# Antibody substitutions at the surface of an Eikenella DUF2442 protein

The target is a DUF2442 domain-containing protein from the bacterium Eikenella. The site considered here spans several β-strands and their neighbouring loops, which present aromatic and aliphatic side chains, exposed backbone and an acidic stretch. The binder is an antibody Fv. All structures and outcomes are computed predictions, and none has been confirmed by experiment.

Target sequence: MLHTHTLFRNSNLYKIEFSPSGRDVDLHFTDTITGKNIGRIHCSGILDLILETNQYFDYCDPEDGLFPYFVPELTLTQYAEHAEIMLNAGMFLKITAAQITCIEQAMAD

Starting design: VH: EVQLVQSGAEVKKPGESLKISCKGSGYTFTKSYIGWVRQMPGKGLEWMGDIFPGNSDTTYSEKFKVQVTISADKSISTAYLQWSSLKASDTAMYYCAREGTGLAALFSQQLIYWGQGTLVTVSS VL: DIVMTQTPLSLSVTPGQPASISCRSSQSLSAGTLPASLHWYLQKPGQSPQLLIYKVSDRFSGVPDRFSGSGSGTDFTLKISRVEAEDVGVYYCSQSLVTPVTFGQGTKVEIK

Backbone model:
Amino acid sequence: MLHTHTLFRNSNLYKIEFSPSGRDVDLHFTDTITGKNIGRIHCSGILDLILETNQYFDYCDPEDGLFPYFVPELTLTQYAEHAEIMLNAGMFLKITAAQITCIEQAMAD
Amino acid sequence: EVQLVQSGAEVKKPGESLKISCKGSGYTFTKSYIGWVRQMPGKGLEWMGDIFPGNSDTTYSEKFKVQVTISADKSISTAYLQWSSLKASDTAMYYCAREGTGLAALFSQQLIYWGQGTLVTVSS
Amino acid sequence: DIVMTQTPLSLSVTPGQPASISCRSSQSLSAGTLPASLHWYLQKPGQSPQLLIYKVSDRFSGVPDRFSGSGSGTDFTLKISRVEAEDVGVYYCSQSLVTPVTFGQGTKVEIK
């Protein structure tokens, strides 16, 4: 069992994208200061996906529930036969997948 | 109050270029997706694509991918839909809409606030 | 692309009577334990579409409680318990789970 931190700590989650089969998902992140894309986390072969929130969402508040979600901390844990990502961004999201890969955006000048 | 105000109706000829606009106000423009929806006369709704103005990340429906360009100017809180060469089949109403998310990030692309529409007529 | 199929395409209703619109997706709109990414819009005559119901059953702010949504998997329903004159328009279901976002064909609701 391996536990790793990712470079996406203190970032913004701005996009969640499922594959057409619904078996894979990408989480896309931006830098909180510059707003530039810093990369994504690819979860392949989803085994479980848990979303928990106790927050009331109010569509009448123009700032409520908007992307991006600030992610102060994100944990990626590698196990022998699967991996797990957990994040807190005003809600709790845990994804268990056969494989989780961090894909960093190449820096432009 | 959240508002999306679109540019006025356009009458064009085939082969001409066109850029229509959608100005967002009442919210932080760089924090929400703006999507474009086409409605051909007497027809239903077709999602064309969207943009996240904070980083200009743009997604197109495959049907529209080579036909239009979606862009944004965050300094004036404005999104654009652009054709380099219009066709008669581009005659339609075009809506911009702020895509929102519910309590979970996984519900992005629900279309919460809509512009008033821009009628584009392309005829000989 | 996920195909969304609405039935009926047209509905003529006596005021005060219930109405029901069915929406079927070409694949499941569920992901794990999350609510299905299925939404309903109303386009009143001469107006832009407006969000009515999101996440299958949640009413958007200001939507009267005579509107209700239900369903799971691939089969979803919008019900209007008592149709009023202001409910006239075209109702669209939509999915936002998989890009591109897709809409049903629309159901035109009229008062007879």

Residues are numbered sequentially along each chain. In the starting design, heavy-chain CDR-H2 meets target Tyr14 and Lys15, while CDR-H3 lies against target Ile16, Phe67 and Tyr69. The light chain reaches target Phe18, Pro20, Leu49 and Leu51. Each design below is compared with its parent, the best design up to that point.

## Heavy-chain I112D

With I112D in CDR-H3, the design ranks far higher and becomes the parent. Neither isoleucine nor aspartate makes a lasting contact with the target, but the binding pose shifts. Heavy-chain Leu106 gains packing against target Leu13, Tyr14 and Lys15. Hydrogen bonds are lost from heavy-chain Gly102 to target Tyr69 and from light-chain Thr33 to the backbone of target Leu49. The benefit appears indirect: exchanging a hydrophobic side chain for a small charged one may change how the loop sits.

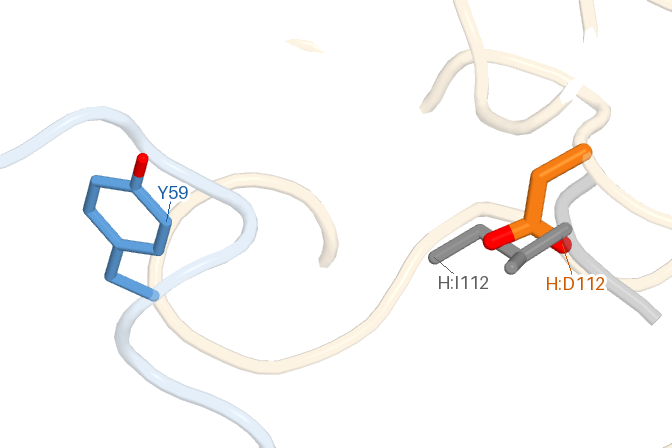
Heavy-chain I112D is shown with target Tyr59, the old side chain in gray, the new one in orange and the target in blue. These views use one predicted model apiece and draw its polar contacts as dashes; a bond that most other predictions lack is treated as absent in the text.

## Heavy-chain L106A

L106A in CDR-H3 is predicted to be strongly deleterious. In the parent, the leucine nestles among target Leu13, Tyr14, Lys15, Ile16, Phe67 and Tyr69. With alanine, no reliable binding pose emerges. A methyl group cannot fill the same space, which suggests that the leucine is a hydrophobic anchor for the interface. It is retained.

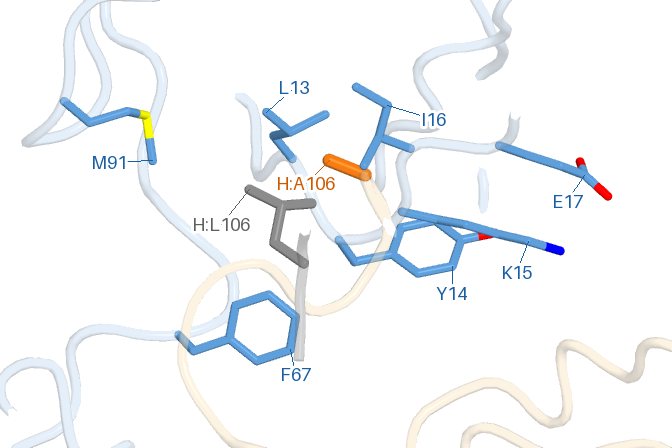
Heavy-chain L106A is overlaid on the parent's pose, with target Leu13 through Glu17, Phe67 and Met91.

## Heavy-chain G102E

Predicted affinity decreases sharply with G102E in CDR-H3. The glycine only grazes target Pro62, Phe67 and Tyr69, yet the glutamate design cannot be placed on the target with any certainty. Glycine may supply clearance, or a backbone conformation that other residues adopt poorly. A negative charge near the target's acidic loop could add to the cost.

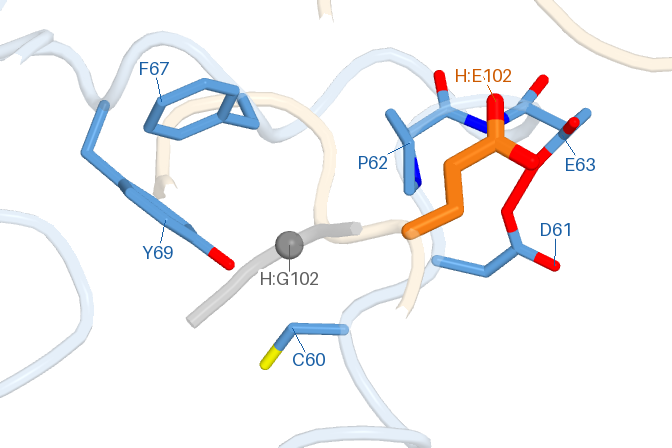
Heavy-chain G102E is overlaid on the parent's pose, with target Cys60 through Glu63, Phe67 and Tyr69.

## Heavy-chain A104I

The design carrying A104I in CDR-H3 ranks far lower than the parent. Neither residue engages the target consistently. The losses lie elsewhere, as heavy-chain Phe52 leaves target Pro68 and heavy-chain Phe107 leaves target Met91. The larger side chain may disturb the loop without offering any contact in return.

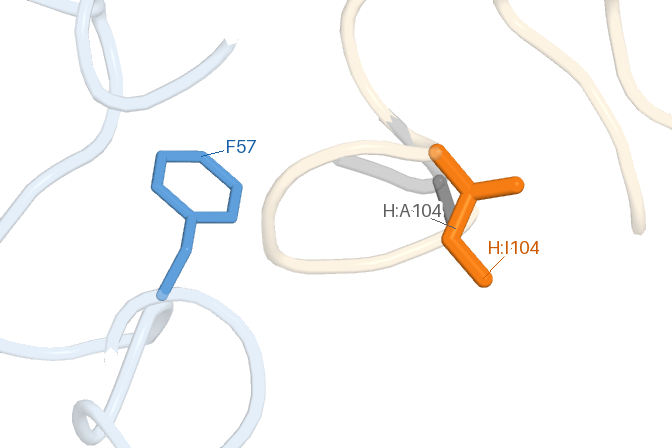
Heavy-chain A104I is shown with target Phe57.

## Heavy-chain A104V

A104V is predicted to diminish binding greatly, so alanine stays. Valine finds no stable partner on the target, and heavy-chain Phe107 again loses target Met91. Heavy-chain Leu103 gains packing against target Leu51, and heavy-chain Leu106 gains a backbone hydrogen bond with target Ile16, so the contacts alone do not explain the size of the drop. Valine and isoleucine both branch at the β-carbon, which restricts the backbone and may suit this loop poorly.

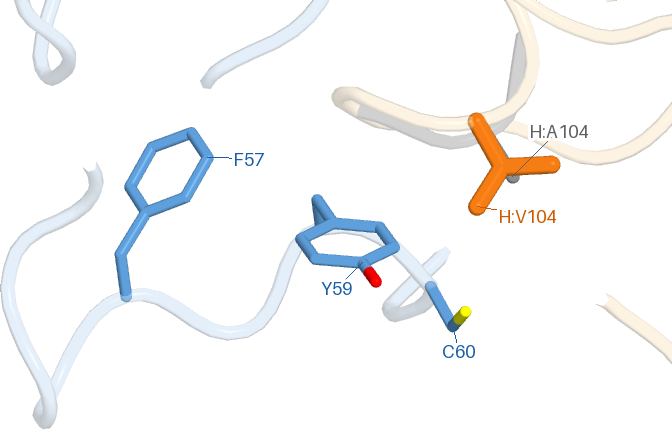
Heavy-chain A104V is shown with target Phe57, Tyr59 and Cys60.

## Light-chain T33N

T33N in CDR-L1 is predicted to boost binding, and it joins heavy-chain I112D in the parent. Like threonine, asparagine pairs its backbone with that of target Leu49, rests against Ile50 and hydrogen-bonds to the Leu51 backbone. The only added contact is on the other chain, a hydrogen bond from heavy-chain Thr101 to the backbone of target Asp61. The amide may meet the target strand with better geometry than the hydroxyl does, but the unchanged local contacts leave the cause open.

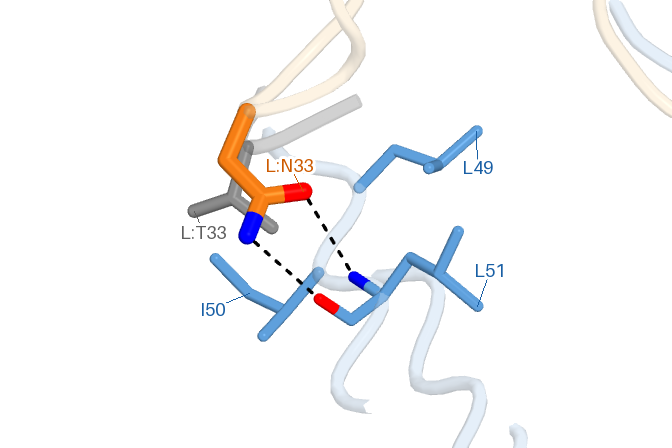
Light-chain T33N is shown with target Leu49, Ile50 and Leu51.

## Heavy-chain N55W

With N55W in CDR-H2, predicted affinity is much lower. Asparagine hydrogen-bonds to target Tyr14 and Asn37 while lying against Tyr14 and Thr30. Tryptophan extends the packing to target Gly35 and Pro68 but forfeits those hydrogen bonds. Nearby, heavy-chain Tyr33 loses its bond to the target Tyr14 backbone, and heavy-chain Phe52 separates from target Tyr14 and Pro68. The indole probably disrupts a closely fitted polar cluster, and new contacts in CDR-H3 do not compensate.

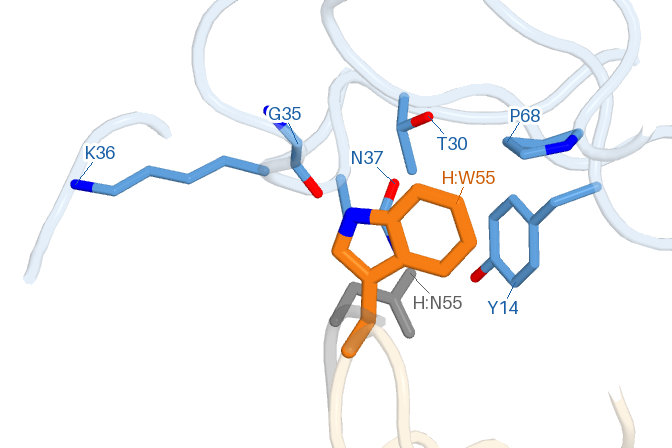
Heavy-chain N55W is shown with target Tyr14, Thr30, Gly35, Asn37 and Pro68.

## Heavy-chain Y33M

Y33M in CDR-H1 is predicted to be neutral, and the parent stands. The tyrosine's hydrogen bond to the backbone of target Tyr14 gives way to a glancing contact between methionine and target Lys15. Heavy-chain Lys31 picks up target Phe67, while heavy-chain Phe52 loses target Pro68. The hydrogen bond seems dispensable, or else the new packing offsets its loss.

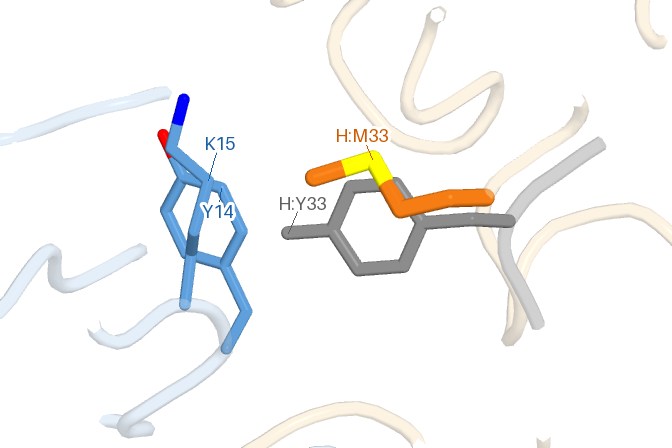
Heavy-chain Y33M is shown with target Tyr14 and Lys15.

## Light-chain L97I

The design with L97I in CDR-L3 ranks about level with the parent and is not carried forward. Both isomers lie against target Phe18, whose ring appears to accept either aliphatic shape. The hydrogen bond from heavy-chain Thr101 to target Asp61 disappears at no evident cost, which argues against crediting it for the earlier gain from light-chain T33N.

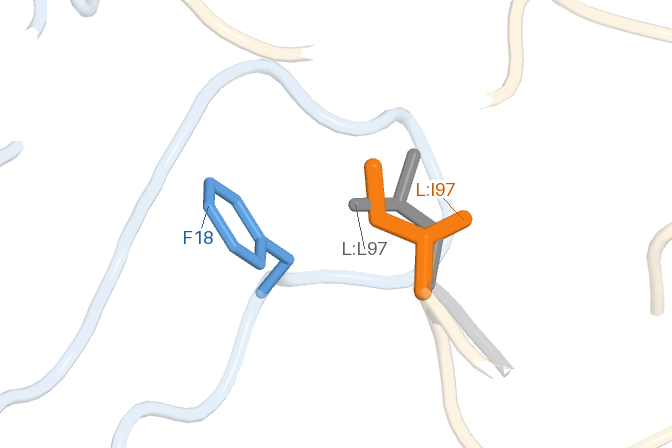
Light-chain L97I is shown with target Phe18.

## Heavy-chain L103V

Predicted affinity decreases with L103V in CDR-H3. The backbone hydrogen bond to target Tyr69 survives, but the side chain exchanges target Thr53, Tyr69 and Met91 for Phe57 and Tyr59. Valine remains hydrophobic but is shorter, so the position probably depends on leucine's reach as well as its nonpolar character.

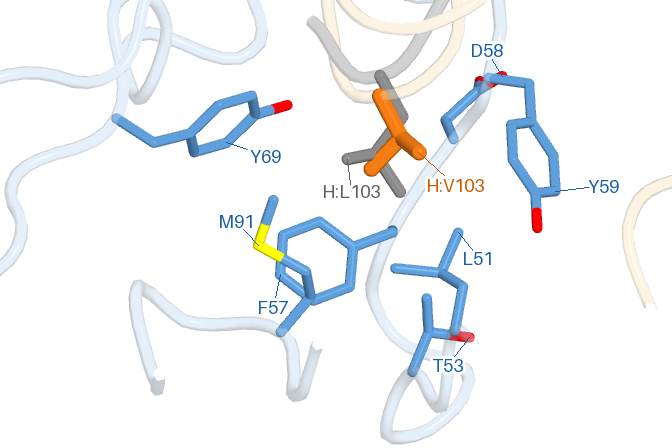
Heavy-chain L103V is shown with target Thr53, Phe57, Tyr59, Tyr69 and Met91.

## Light-chain N33W

N33W in CDR-L1 ranks far lower than the parent. Tryptophan settles against target Phe18, Ile46 and Leu49, giving up asparagine's contact with Ile50 and its hydrogen bonds to the Leu49 and Leu51 backbone. Light-chain Ala31 also loses target Phe18, and light-chain Leu34 loses target Leu49. The ring appears to displace its own neighbours while breaking the loop's pairing with the strand.

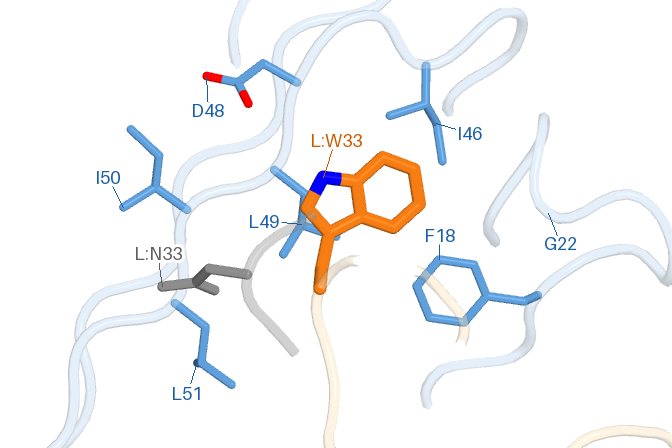
Light-chain N33W is shown with target Phe18, Ile46 and Asp48 through Leu51.

## Heavy-chain F52V

F52V in CDR-H2 leaves predicted affinity essentially unchanged, and the parent keeps phenylalanine. Valine still touches target Tyr14 and Phe67, though no longer Pro68. Heavy-chain Tyr33 gains packing against target Lys15 and Phe67, which may make up for the smaller side chain. An aromatic ring does not seem necessary at this position.

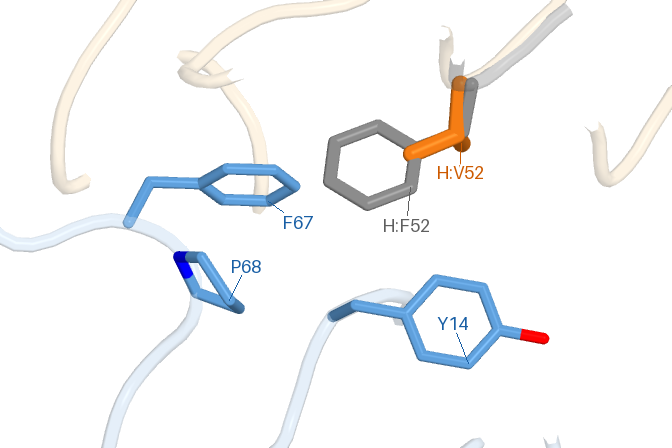
Heavy-chain F52V is shown with target Tyr14, Phe67 and Pro68.

## Light-chain N33Y

N33Y in CDR-L1 is predicted to be highly deleterious. Tyrosine lies against target Ile46, Asp48 and Leu49, and the hydrogen bonds to the Leu49 and Leu51 backbone are lost. Light-chain Leu34 also parts from target Leu51. Taken together, threonine, asparagine, tryptophan and tyrosine suggest that a compact polar residue lets this loop approach the target backbone, whereas an aromatic ring holds it out of register.

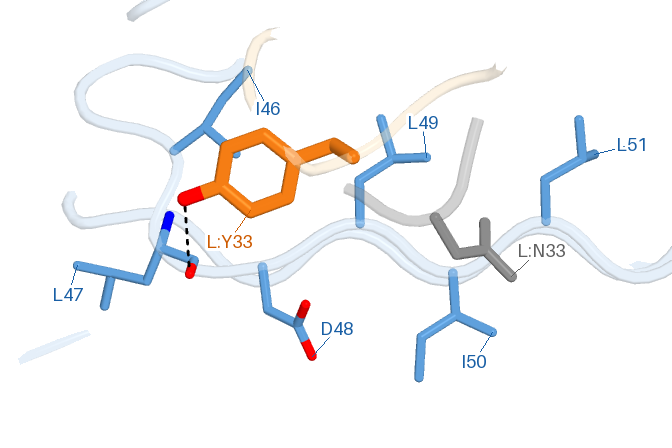
Light-chain N33Y is shown with target Ile46 through Leu51.

## Heavy-chain F107W

The substitution F107W in CDR-H3 is predicted to diminish binding. Tryptophan keeps phenylalanine's contacts with target Ile16 and Leu51 and adds Phe18 and Tyr59. The adjacent heavy-chain Leu106 gains a backbone hydrogen bond with target Ile16 but loses its packing against target Lys15. These contacts give no clear reason for the decline, although the larger ring may unsettle its neighbour.

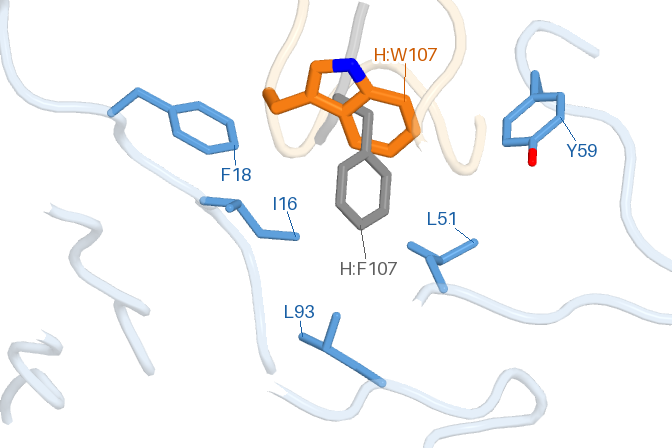
Heavy-chain F107W is shown with target Ile16, Phe18, Leu51, Tyr59 and Leu93.

## Heavy-chain G102W

With G102W in CDR-H3, predicted affinity is far lower. Glycine in the current parent brushes target Asp64, Phe67 and Tyr69, whereas tryptophan lies against Asp58. Contacts are redistributed along the loop: some are gained, but heavy-chain Thr101 loses target Asp61 and heavy-chain Leu103 loses target Met91. Since an uncharged side chain is costly here, as glutamate is, the likelier requirement is glycine's small size or backbone freedom.

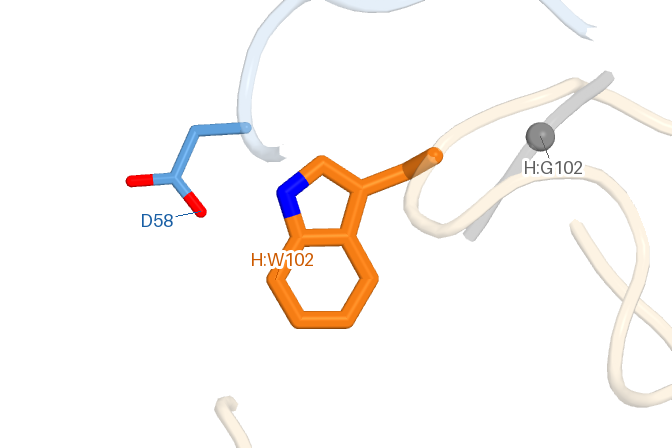
Heavy-chain G102W is shown with target Asp58, the parent overlaid on the new pose.

## Heavy-chain F52W

F52W in CDR-H2 is predicted to be neutral and is not adopted. Tryptophan covers target Tyr14, Phe67 and Pro68, just as phenylalanine does. Elsewhere in the heavy chain, Tyr33 gains target Lys15, Phe107 gains target Leu93, and Asn55 loses target Thr30. With valine also tolerated, the position appears to accept hydrophobic side chains of very different sizes.

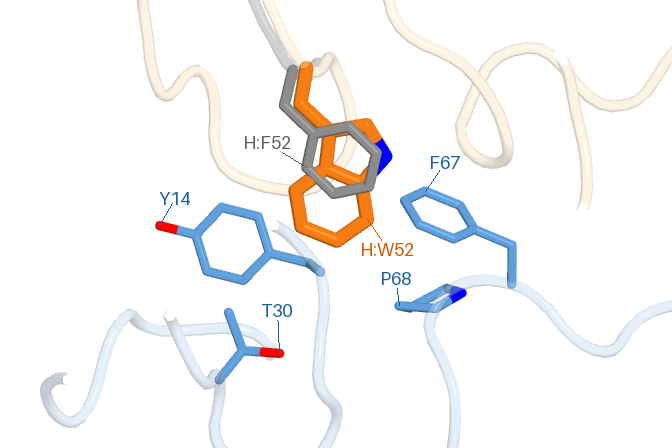
Heavy-chain F52W is shown with target Tyr14, Thr30, Phe67 and Pro68.

## The resulting design

The best design of the series combines heavy-chain I112D with light-chain T33N. It ranks far higher than the starting design, and its interface is predicted with confidence.

Final design: VH: EVQLVQSGAEVKKPGESLKISCKGSGYTFTKSYIGWVRQMPGKGLEWMGDIFPGNSDTTYSEKFKVQVTISADKSISTAYLQWSSLKASDTAMYYCAREGTGLAALFSQQLDYWGQGTLVTVSS VL: DIVMTQTPLSLSVTPGQPASISCRSSQSLSAGNLPASLHWYLQKPGQSPQLLIYKVSDRFSGVPDRFSGSGSGTDFTLKISRVEAEDVGVYYCSQSLVTPVTFGQGTKVEIK

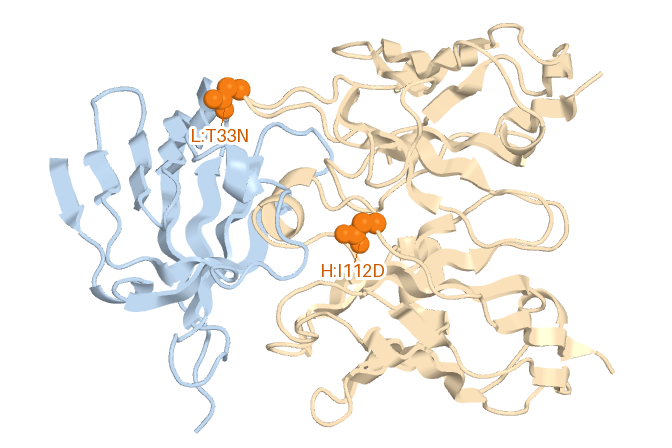
The whole final complex is shown with the target in pale blue, the binder in pale orange, and the side chains from heavy-chain I112D and light-chain T33N as orange spheres.

## What the target asks of a binder

The predictions favor a closely fitted hydrophobic CDR-H3. Heavy-chain Leu106 appears to anchor it between the target's Leu13–Ile16 strand and the rings of Phe67 and Tyr69, supported by heavy-chain Leu103 and Phe107. Shortening either leucine or enlarging the phenylalanine is disfavored. Residues with little direct contact also matter greatly, probably by shaping the loop: the heavy chain does best with glycine at 102, alanine at 104 and aspartate in place of isoleucine at 112.

On either side of this core, the predictions favor compact hydrogen-bonding residues, with heavy-chain Asn55 facing target Tyr14 and Asn37, and light-chain Asn33 facing the backbone of target Leu49 and Leu51. Heavy-chain positions 33 and 52 and light-chain position 97 tolerate the hydrophobic alternatives tried. The changes to avoid are those that hollow out the core, add bulk at the small residues of CDR-H3, or trade the flanking asparagines' hydrogen bonds for aromatic packing.